The target was the endoribonuclease YbeY from Holospora.

Target sequence: MLLIGIVALTGLDLSLRFSFDSQRNFVFEYPFIDRIFVKTVLNATLLNAGHAARFDLFLEVLLIHDKEMEHYTQHYGPEPGPTNVLSFPLLSLDQILNFSMDIPLPLGTVLLGFPYITKEIQKYHFDPQAYIARLLIHGILHLLGYDHVKVKEREVMEALEKNVCTHLGYDWRPL

Starting minibinder sequence: MSKKKKEILNEIMGRPLLRFLESYKGEIKDEEEAEKKLKELIDLVAKNEGNSEEILKKIMKIL

The two are predicted to dock like this:
């Protein structure tokens, strides 16, 4: 019955943006990245994180170039330089848990960096759809207040990411 | 917080909030109720980050 609750959570269209929609590289290389894919990953992540049953949600996902990602990581994130994923939550975990407004819950923004992700897929021989789903799961978990600063926190996040990937039928491999 | 770091935070936090506002405003039938709910959301976001108050002021000027 949790799956039925998850389907009801997205009463508004997800904000899915491509930073370079006029540049065909992302469309040709990763045609599976669409609103259905993002919604499917979001719902599975919420289900496995124990948040799935409560609200319609608003999520923004941006596919950006590495130069734009470097702009953000220079001032935010754990290290400078391009990276695969970066998240900007709108609400703290406490605000999410106590959210009582009669509107969709706005999670925030997940940024996916290219060609950084493409280079990782090639280097580690990942399946592109499985790996990009894994990065989305990671980014959404950060919006939900999960962190990986400590070893135990990293292990919890990795286990949850693996569980969500398994639920979706995606292969998961450690790096 | 540096001026540049503050500018980036305001852009990132303000953009998804503005897009949410644009997406959701059309679904609320009562304009006064819609403005009240969106103001409550903006205030909640501003509590999370002090710099979000400048984003809030810009958004409120547009509304």

All structures and effects reported here were predicted by a structural model and, though plausible, remain untested by experiment.

The first design changed binder Arg19 to Val in helix 1 and Asn48 to His in a loop. Neither original residue had assignable contacts, because the starting binder could not be placed reliably on the target. The pair underperformed the starting sequence in silico and was dropped. Placement remained uncertain, leaving no structural explanation.

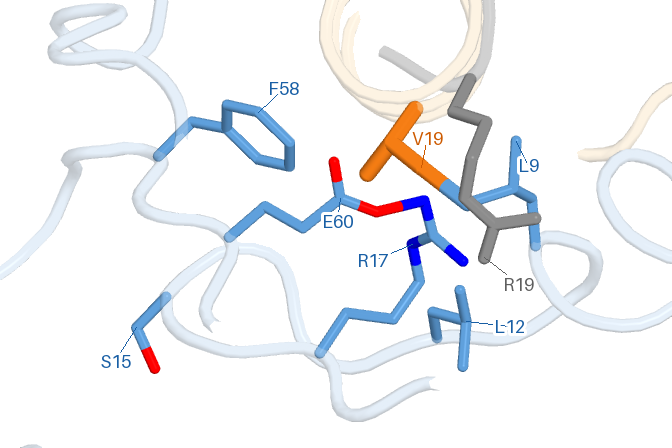
Binder Arg19 to Val (old side chain gray, new orange), with target Ser15, Arg17, Phe58 and Glu60 in blue. Dashes in these pictures mark polar contacts in a single prediction; the discussion ignores those that don't recur across predictions.

Two conservative replacements, Lys4 to Arg and Ile8 to Val, were made in helix 1 of the starting binder, again at positions without defined partners. Predicted binding was essentially unchanged, and neither was kept. The binder still lacked a dependable orientation.

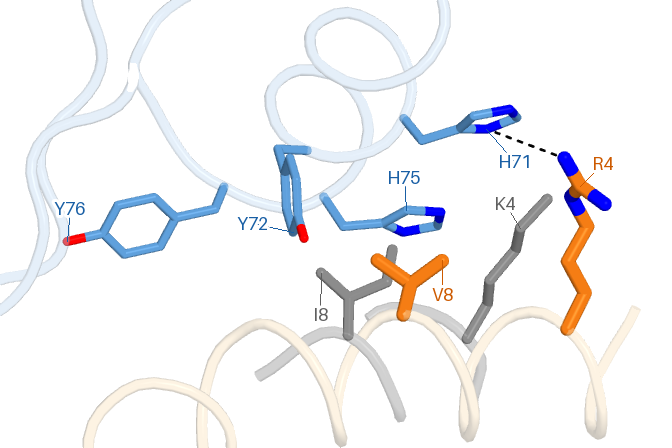
Binder Lys4 to Arg and Ile8 to Val, with target His71, Tyr72, His75 and Tyr76.

Phe20 to Leu in helix 1 and Val45 to Ala in helix 2 shrank two hydrophobic binder residues whose contacts were likewise unknown. The calculation showed no real preference, so the starting sequence was retained. No credible binding mode emerged.

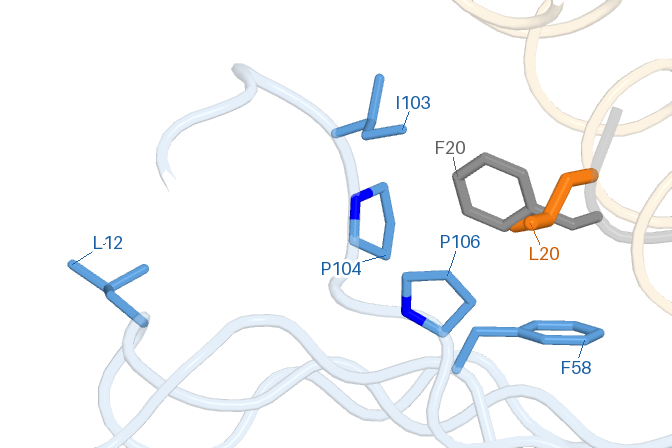
Binder Phe20 to Leu, with target Phe58, Ile103, Pro104 and Pro106.

Binder Pro16 to His altered a helix 1 residue with no established partner. This replacement was predicted to boost binding greatly and gave the best design so far. The binder now took a defined position, with His16 lying against target Phe58, Leu90 and Gly108 and hydrogen bonding to Glu60, Thr109 and the Gly108 backbone. Proline lacks the amide hydrogen used in helical hydrogen bonds, so the replacement may have both steadied the helix and supplied a side chain able to reach the target's strands.

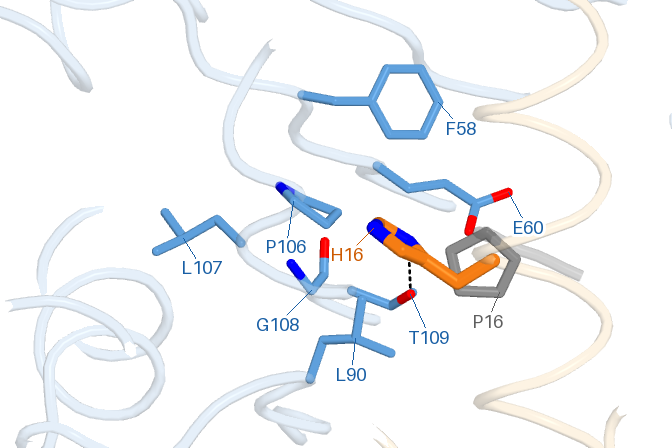
Binder Pro16 to His, with target Phe58, Glu60, Leu90, Gly108 and Thr109.

With His16 in place, the next design combined binder Phe20 to Tyr and Tyr24 to Phe. Both original rings touched target Ile103 and Pro104; Phe20 also met Phe58, and Tyr24 hydrogen bonded to the Asp102 backbone. The design performed on a par with its parent in silico and was not adopted. Tyr20 gained target Pro106 and a hydrogen bond to the Pro104 backbone, but the Asp102 bond disappeared and both rings left Ile103. These gains and losses plausibly cancelled.

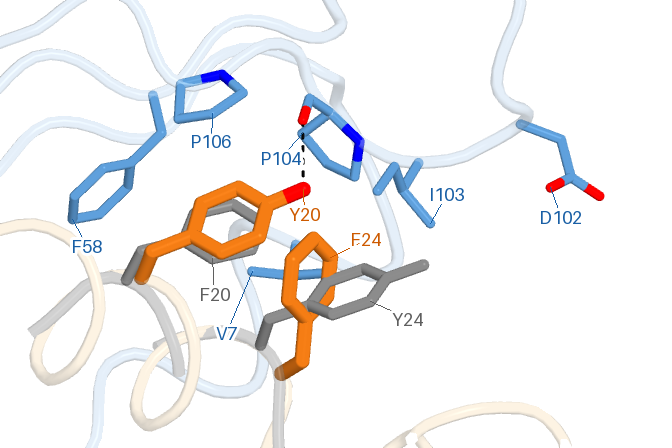
Binder Phe20 to Tyr and Tyr24 to Phe, with target Phe58, Asp102, Ile103, Pro104 and Pro106.

Binder Leu41 to Arg changed a helix 2 residue that rested on target Met101 and Pro106. The calculation disfavored it, and leucine was kept. Arg41 found no lasting partner and the binder moved, bringing its Arg15 near the like-charged target Arg17. A charged side chain was probably ill suited to this nonpolar stretch of target loop.

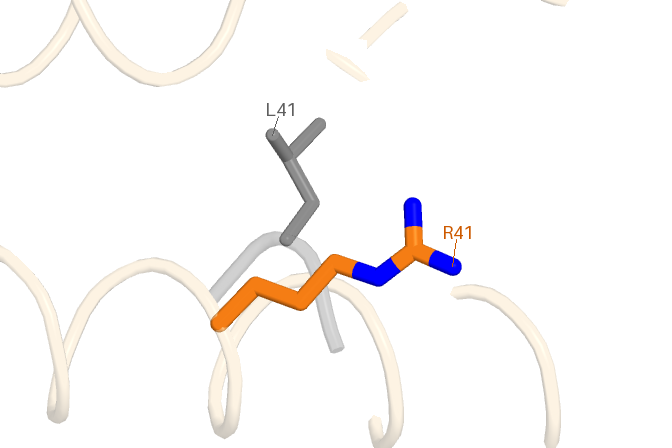
Binder Leu41 to Arg, with the old binder overlaid on the new pose and no target residue near enough to draw.

Binder Ile12 to Phe was paired with Tyr24 to Asn. Ile12 sat against target Tyr72 and Phe88, while Tyr24 engaged the loop from Asp102 to Pro104. The result was expected to be a weaker binder and was set aside. Phe12 additionally reached target Thr109 and Leu111, but Asn24 made no persistent contact. Losing the loop interactions may have outweighed the added packing, although the two effects were not separated.

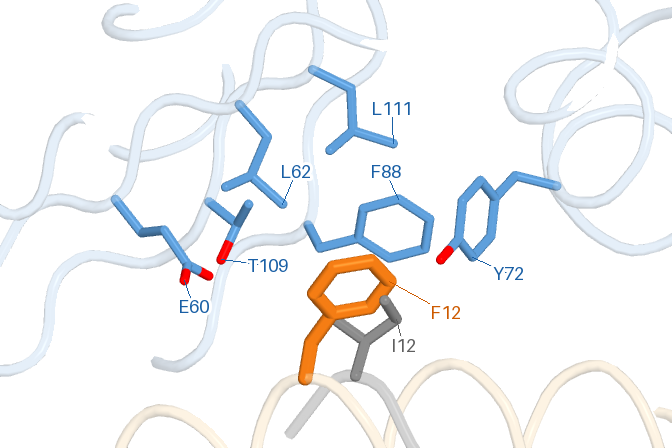
Binder Ile12 to Phe, with target Tyr72, Phe88, Thr109 and Leu111.

Asn48 to Leu was tried in a binder loop, where the asparagine only grazed target Pro89 to Ser92 and Gln95. It was predicted to diminish binding and was discarded. Leu48 settled against target Leu91, but binder Ser23 lost target Phe58 and binder Leu44 lost target Gln95. The new hydrophobic contact apparently came at the expense of fit elsewhere.

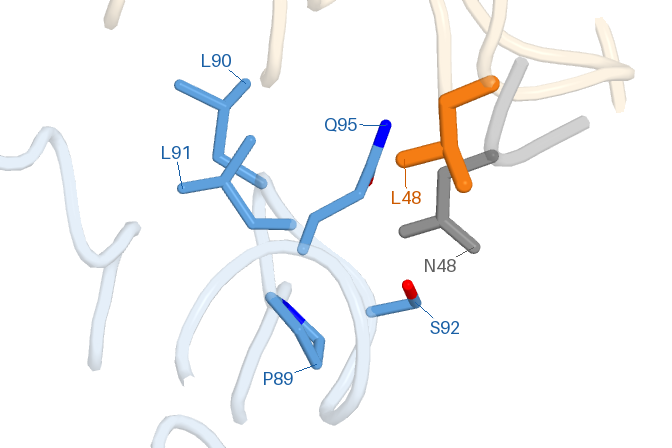
Binder Asn48 to Leu, with target Pro89, Leu90, Leu91, Ser92 and Gln95.

Binder Glu11 to Pro affected a helix 1 position in marginal contact with target His71. This design underperformed in silico and went no further. Pro11 met target Tyr76, but the binder shifted, and its Lys4 and Ile8 came away from target His75. Proline may have distorted the early turns of the helix.

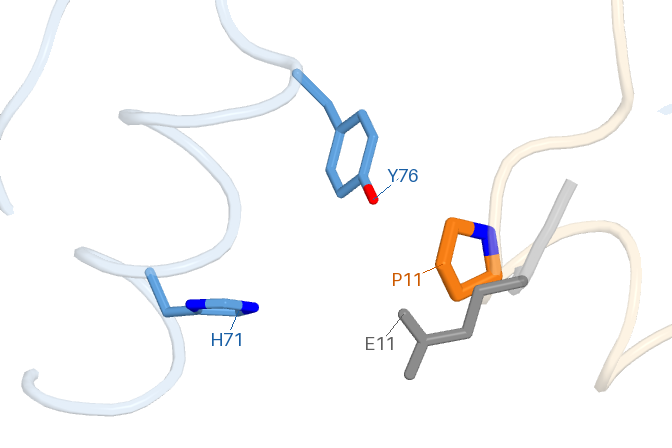
Binder Glu11 to Pro, with target His71 and Tyr76.

Binder Lys5 to Gln and Val45 to Leu were introduced together; Lys5 had leaned on target Tyr76, and Val45 on Leu90. The calculation favored the pair, which joined His16 in the best design so far. Gln5 lay against target His75 and hydrogen bonded to its backbone, whereas Leu45 had no stable target contact. Binder Phe20 also gained target Pro106, although binder Leu9 and Leu44 lost contacts. The new hydrogen bond may have secured the start of helix 1, but an indirect contribution from Leu45 could not be excluded.

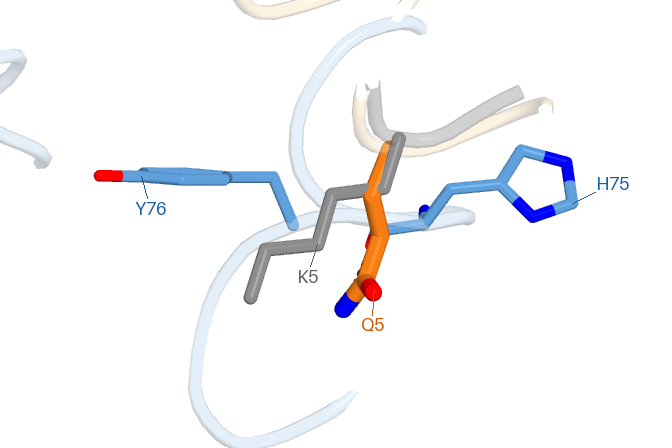
Binder Lys5 to Gln, with target His75 and Tyr76.

The following design carried binder Arg15 to Lys and His16 to Gln. Arg15 hydrogen bonded to target Tyr72, and His16 sat among Phe58, Leu90 and Gly108 while bonding to Glu60 and Thr109. Binding was expected to stay about the same, and neither replacement was retained. Lys15 merely brushed Tyr72. Gln16 kept Leu90 and the Thr109 bond and added a bond to the target Phe88 backbone, suggesting that another polar side chain could stand in for histidine.

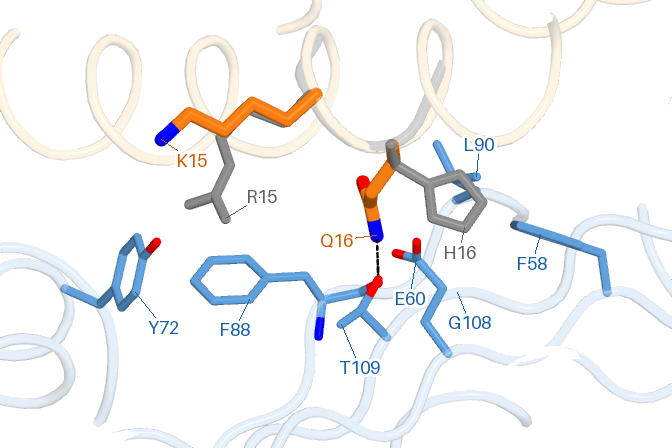
Binder Arg15 to Lys and His16 to Gln, with target Tyr72, Phe88, Leu90 and Thr109.

Binder Arg19 to Ser accompanied Leu44 to Ile. Arg19 touched target Phe58 and formed a salt bridge with Glu60, while Leu44 by then had no consistent partner. The calculation was indifferent to this pair, which was not carried forward. Ser19 still met Phe58 and hydrogen bonded to target Arg17 and Glu60, perhaps compensating for the salt bridge. Ile44 remained disengaged.

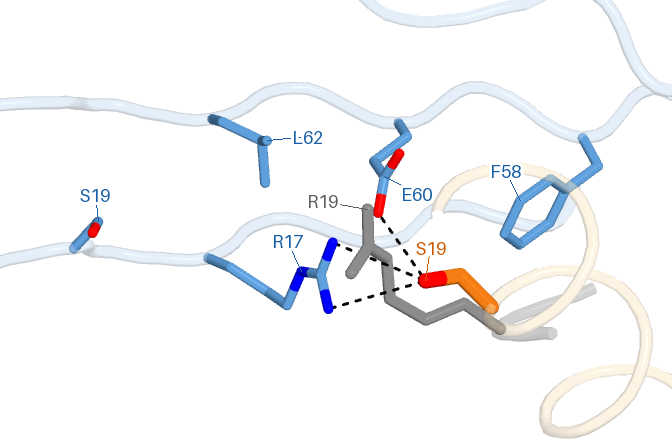
Binder Arg19 to Ser, with target Arg17, Phe58 and Glu60.

Binder Met13 to Gln and His16 to Phe changed two residues that both touched target Leu90, the histidine also bonding to Glu60 and Thr109. This design outperformed its parent in silico and became the best design so far. Gln13 preserved the Leu90 contact and hydrogen bonded to the target Pro89 backbone, while Phe16 nestled among target Phe58, Glu60, Leu90, Pro106 and Gly108. The histidine's hydrogen bonds thus seemed dispensable. Broader aromatic packing, the new backbone bond or both could have produced the gain.

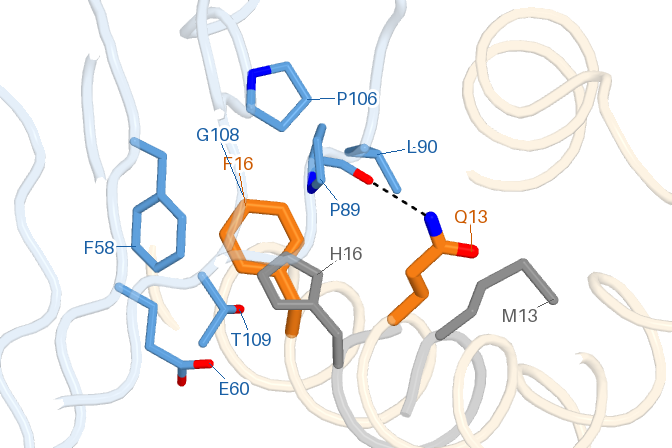
Binder Met13 to Gln and His16 to Phe, with target Phe58, Glu60, Pro89, Leu90 and Pro106.

On that background, binder Phe16 to His was combined with Glu27 to Met. Phe16 occupied the site around target Phe58 and Leu90, whereas Glu27, in a loop, had no regular partner. A much weaker binder was predicted, and both replacements were rejected. His16 bonded to target Glu60 and the Gly108 backbone, and Met27 reached Pro104. However, the binder shifted, and Leu56 and Met60 in its third helix lost target Met101, Ile103 and Pro106. That loss of hydrophobic contact was a possible cause, attributable to either replacement.

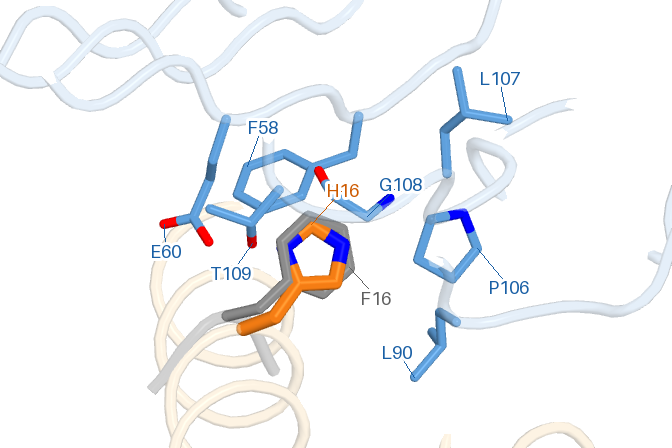
Binder Phe16 to His, with target Phe58, Glu60, Leu90 and Gly108.

Binder Phe16 to Tyr added a hydroxyl at the same site, and Leu17 to Ile altered a neighbor that touched target Leu90. The calculation strongly disfavored the combination, and it was dropped. Tyr16 kept the ring's contacts and added hydrogen bonds to the backbones of target Phe58, Leu107 and Gly108, while Ile17 still met Leu90. The contacts did not explain the decline; the cost of burying a hydroxyl or isoleucine's lower helix propensity may have contributed.

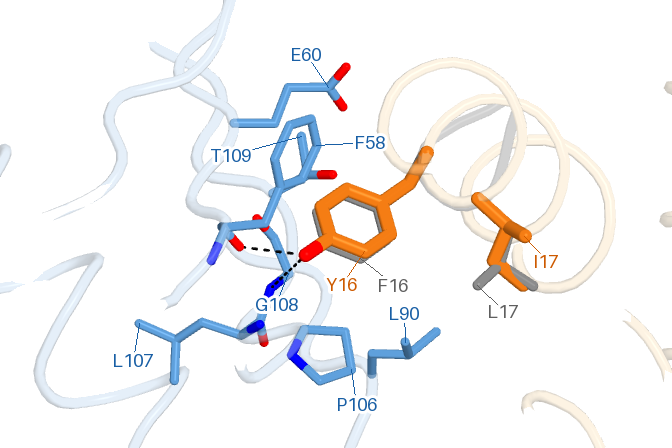
Binder Phe16 to Tyr and Leu17 to Ile, with target Phe58, Leu90, Leu107 and Gly108.

Binder Ser23 to Val was made alone, at a helix 1 position touching target Phe58. It was predicted to diminish binding sharply, so serine stayed. Val23 still contacted Phe58, but the binder was displaced and its Leu9 lost target Tyr76. The bulkier, branched side chain probably could not be accommodated in the previous orientation.

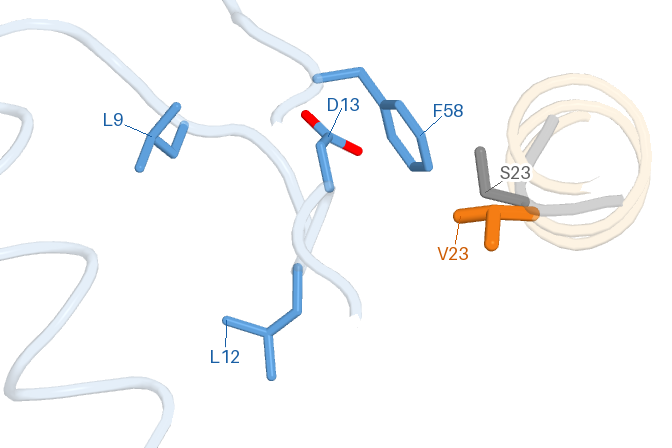
Binder Ser23 to Val, with target Leu9, Leu12, Asp13 and Phe58.

Binder Asn51 to His concerned a loop residue that only skimmed target Gln95. The design was expected to be a weaker binder and was not kept. His51 made faint contact with target Leu90, and the binder moved, separating its Ile12 from target Leu111 and its Leu56 from Met101 and Pro106. The asparagine may have mattered more for loop shape than for direct contact.

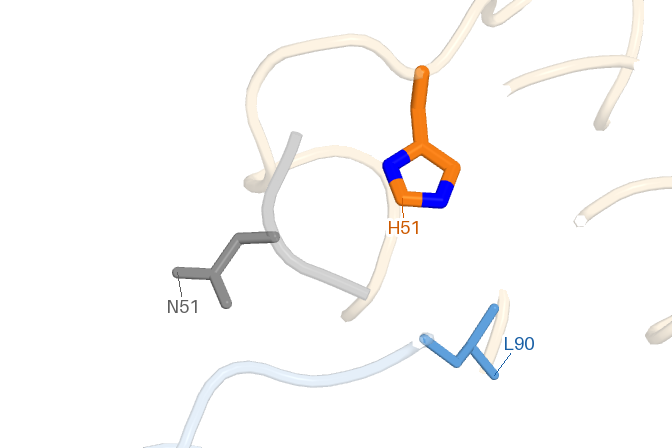
Binder Asn51 to His, with target Leu90 and the old binder overlaid on the new pose.

Binder Phe16 to Ala was coupled with Phe20 to Tyr. Both rings touched target Phe58 and Pro106, with Phe16 extending to Leu90 and Phe20 to Ile103 and Pro104. The pair underperformed in silico and was abandoned. Ala16 scarcely reached the target, while Tyr20 again traded Ile103 for a bond to the Pro104 backbone. Lost packing at position 16 was the likelier cause, since Tyr20 had appeared in a neutral design, though never alone.

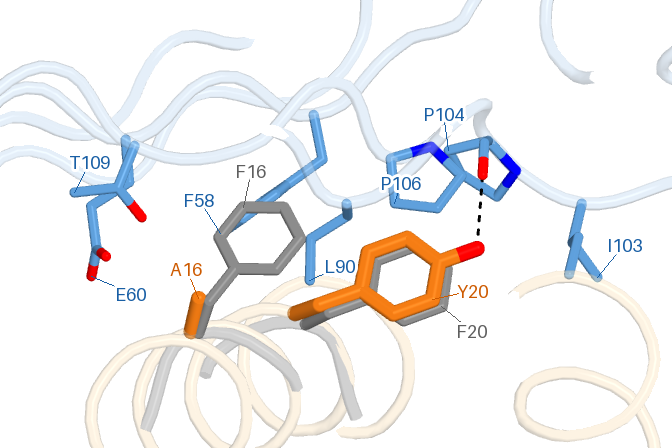
Binder Phe16 to Ala and Phe20 to Tyr, with target Phe58, Leu90, Ile103, Pro104 and Pro106.

Binder Leu9 to Trp and Phe16 to Ile changed the residues facing target Tyr76 and the Phe58 site, respectively. The design fell far behind in silico and was not adopted. Trp9 contacted target Tyr76 and Phe88, and its backbone hydrogen bonded to Tyr76, but Ile16 touched only Leu90 and Thr109. Binder Ile12, Arg19 and Leu56 also lost contacts. Isoleucine may have filled the site poorly, or the large tryptophan may have disturbed the neighboring packing.

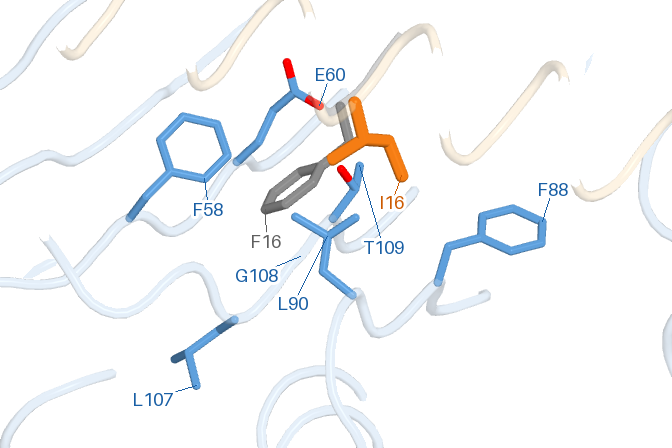
Binder Phe16 to Ile, with target Phe58, Glu60, Leu90 and Thr109.

The best design overall carried Lys5 to Gln, Met13 to Gln, Pro16 to Phe and Val45 to Leu. It had a confidently modelled interface and was expected to be a far stronger binder than the starting sequence.

Final sequence: MSKKQKEILNEIQGRFLLRFLESYKGEIKDEEEAEKKLKELIDLLAKNEGNSEEILKKIMKIL

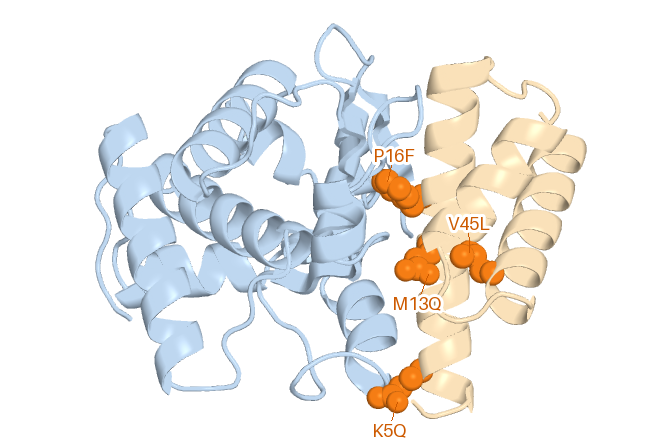
The final complex, with the target in pale blue, the binder in pale orange and side chains differing from the start as orange spheres.

Overall, the predictions favored a binder that laid helix 1 across the target's aromatic and aliphatic surface. Binder position 16, facing target Phe58, Glu60 and Leu90, was central: histidine served there, as did glutamine in a paired replacement, and phenylalanine together with Gln13 did best. Nonpolar binder Ile8, Leu9 and Ile12 covered the region around target Tyr72, Tyr76 and Phe88, and Leu17 met Leu90. Aromatic Phe20 and Tyr24, with hydrophobic Leu56 and Met60 from helix 3, held the target loop from Met101 to Pro106. Polar binder residues complemented this packing, with Gln5, Gln13 and Ser52 bonding to the target backbone, Arg15 to Tyr72 and Arg19 to Glu60, although both arginines appeared replaceable.

The predictions disfavored proline at binder positions 11 and 16, arginine in place of Leu41, valine in place of the small Ser23, and the replacements tried at loop residues Asn48 and Asn51. Designs with alanine, isoleucine or tyrosine at position 16, or asparagine at position 24, also lost ground, though each carried a second replacement. Added contacts alone did not ensure a predicted gain, and every design that shifted the established binding orientation was disfavored.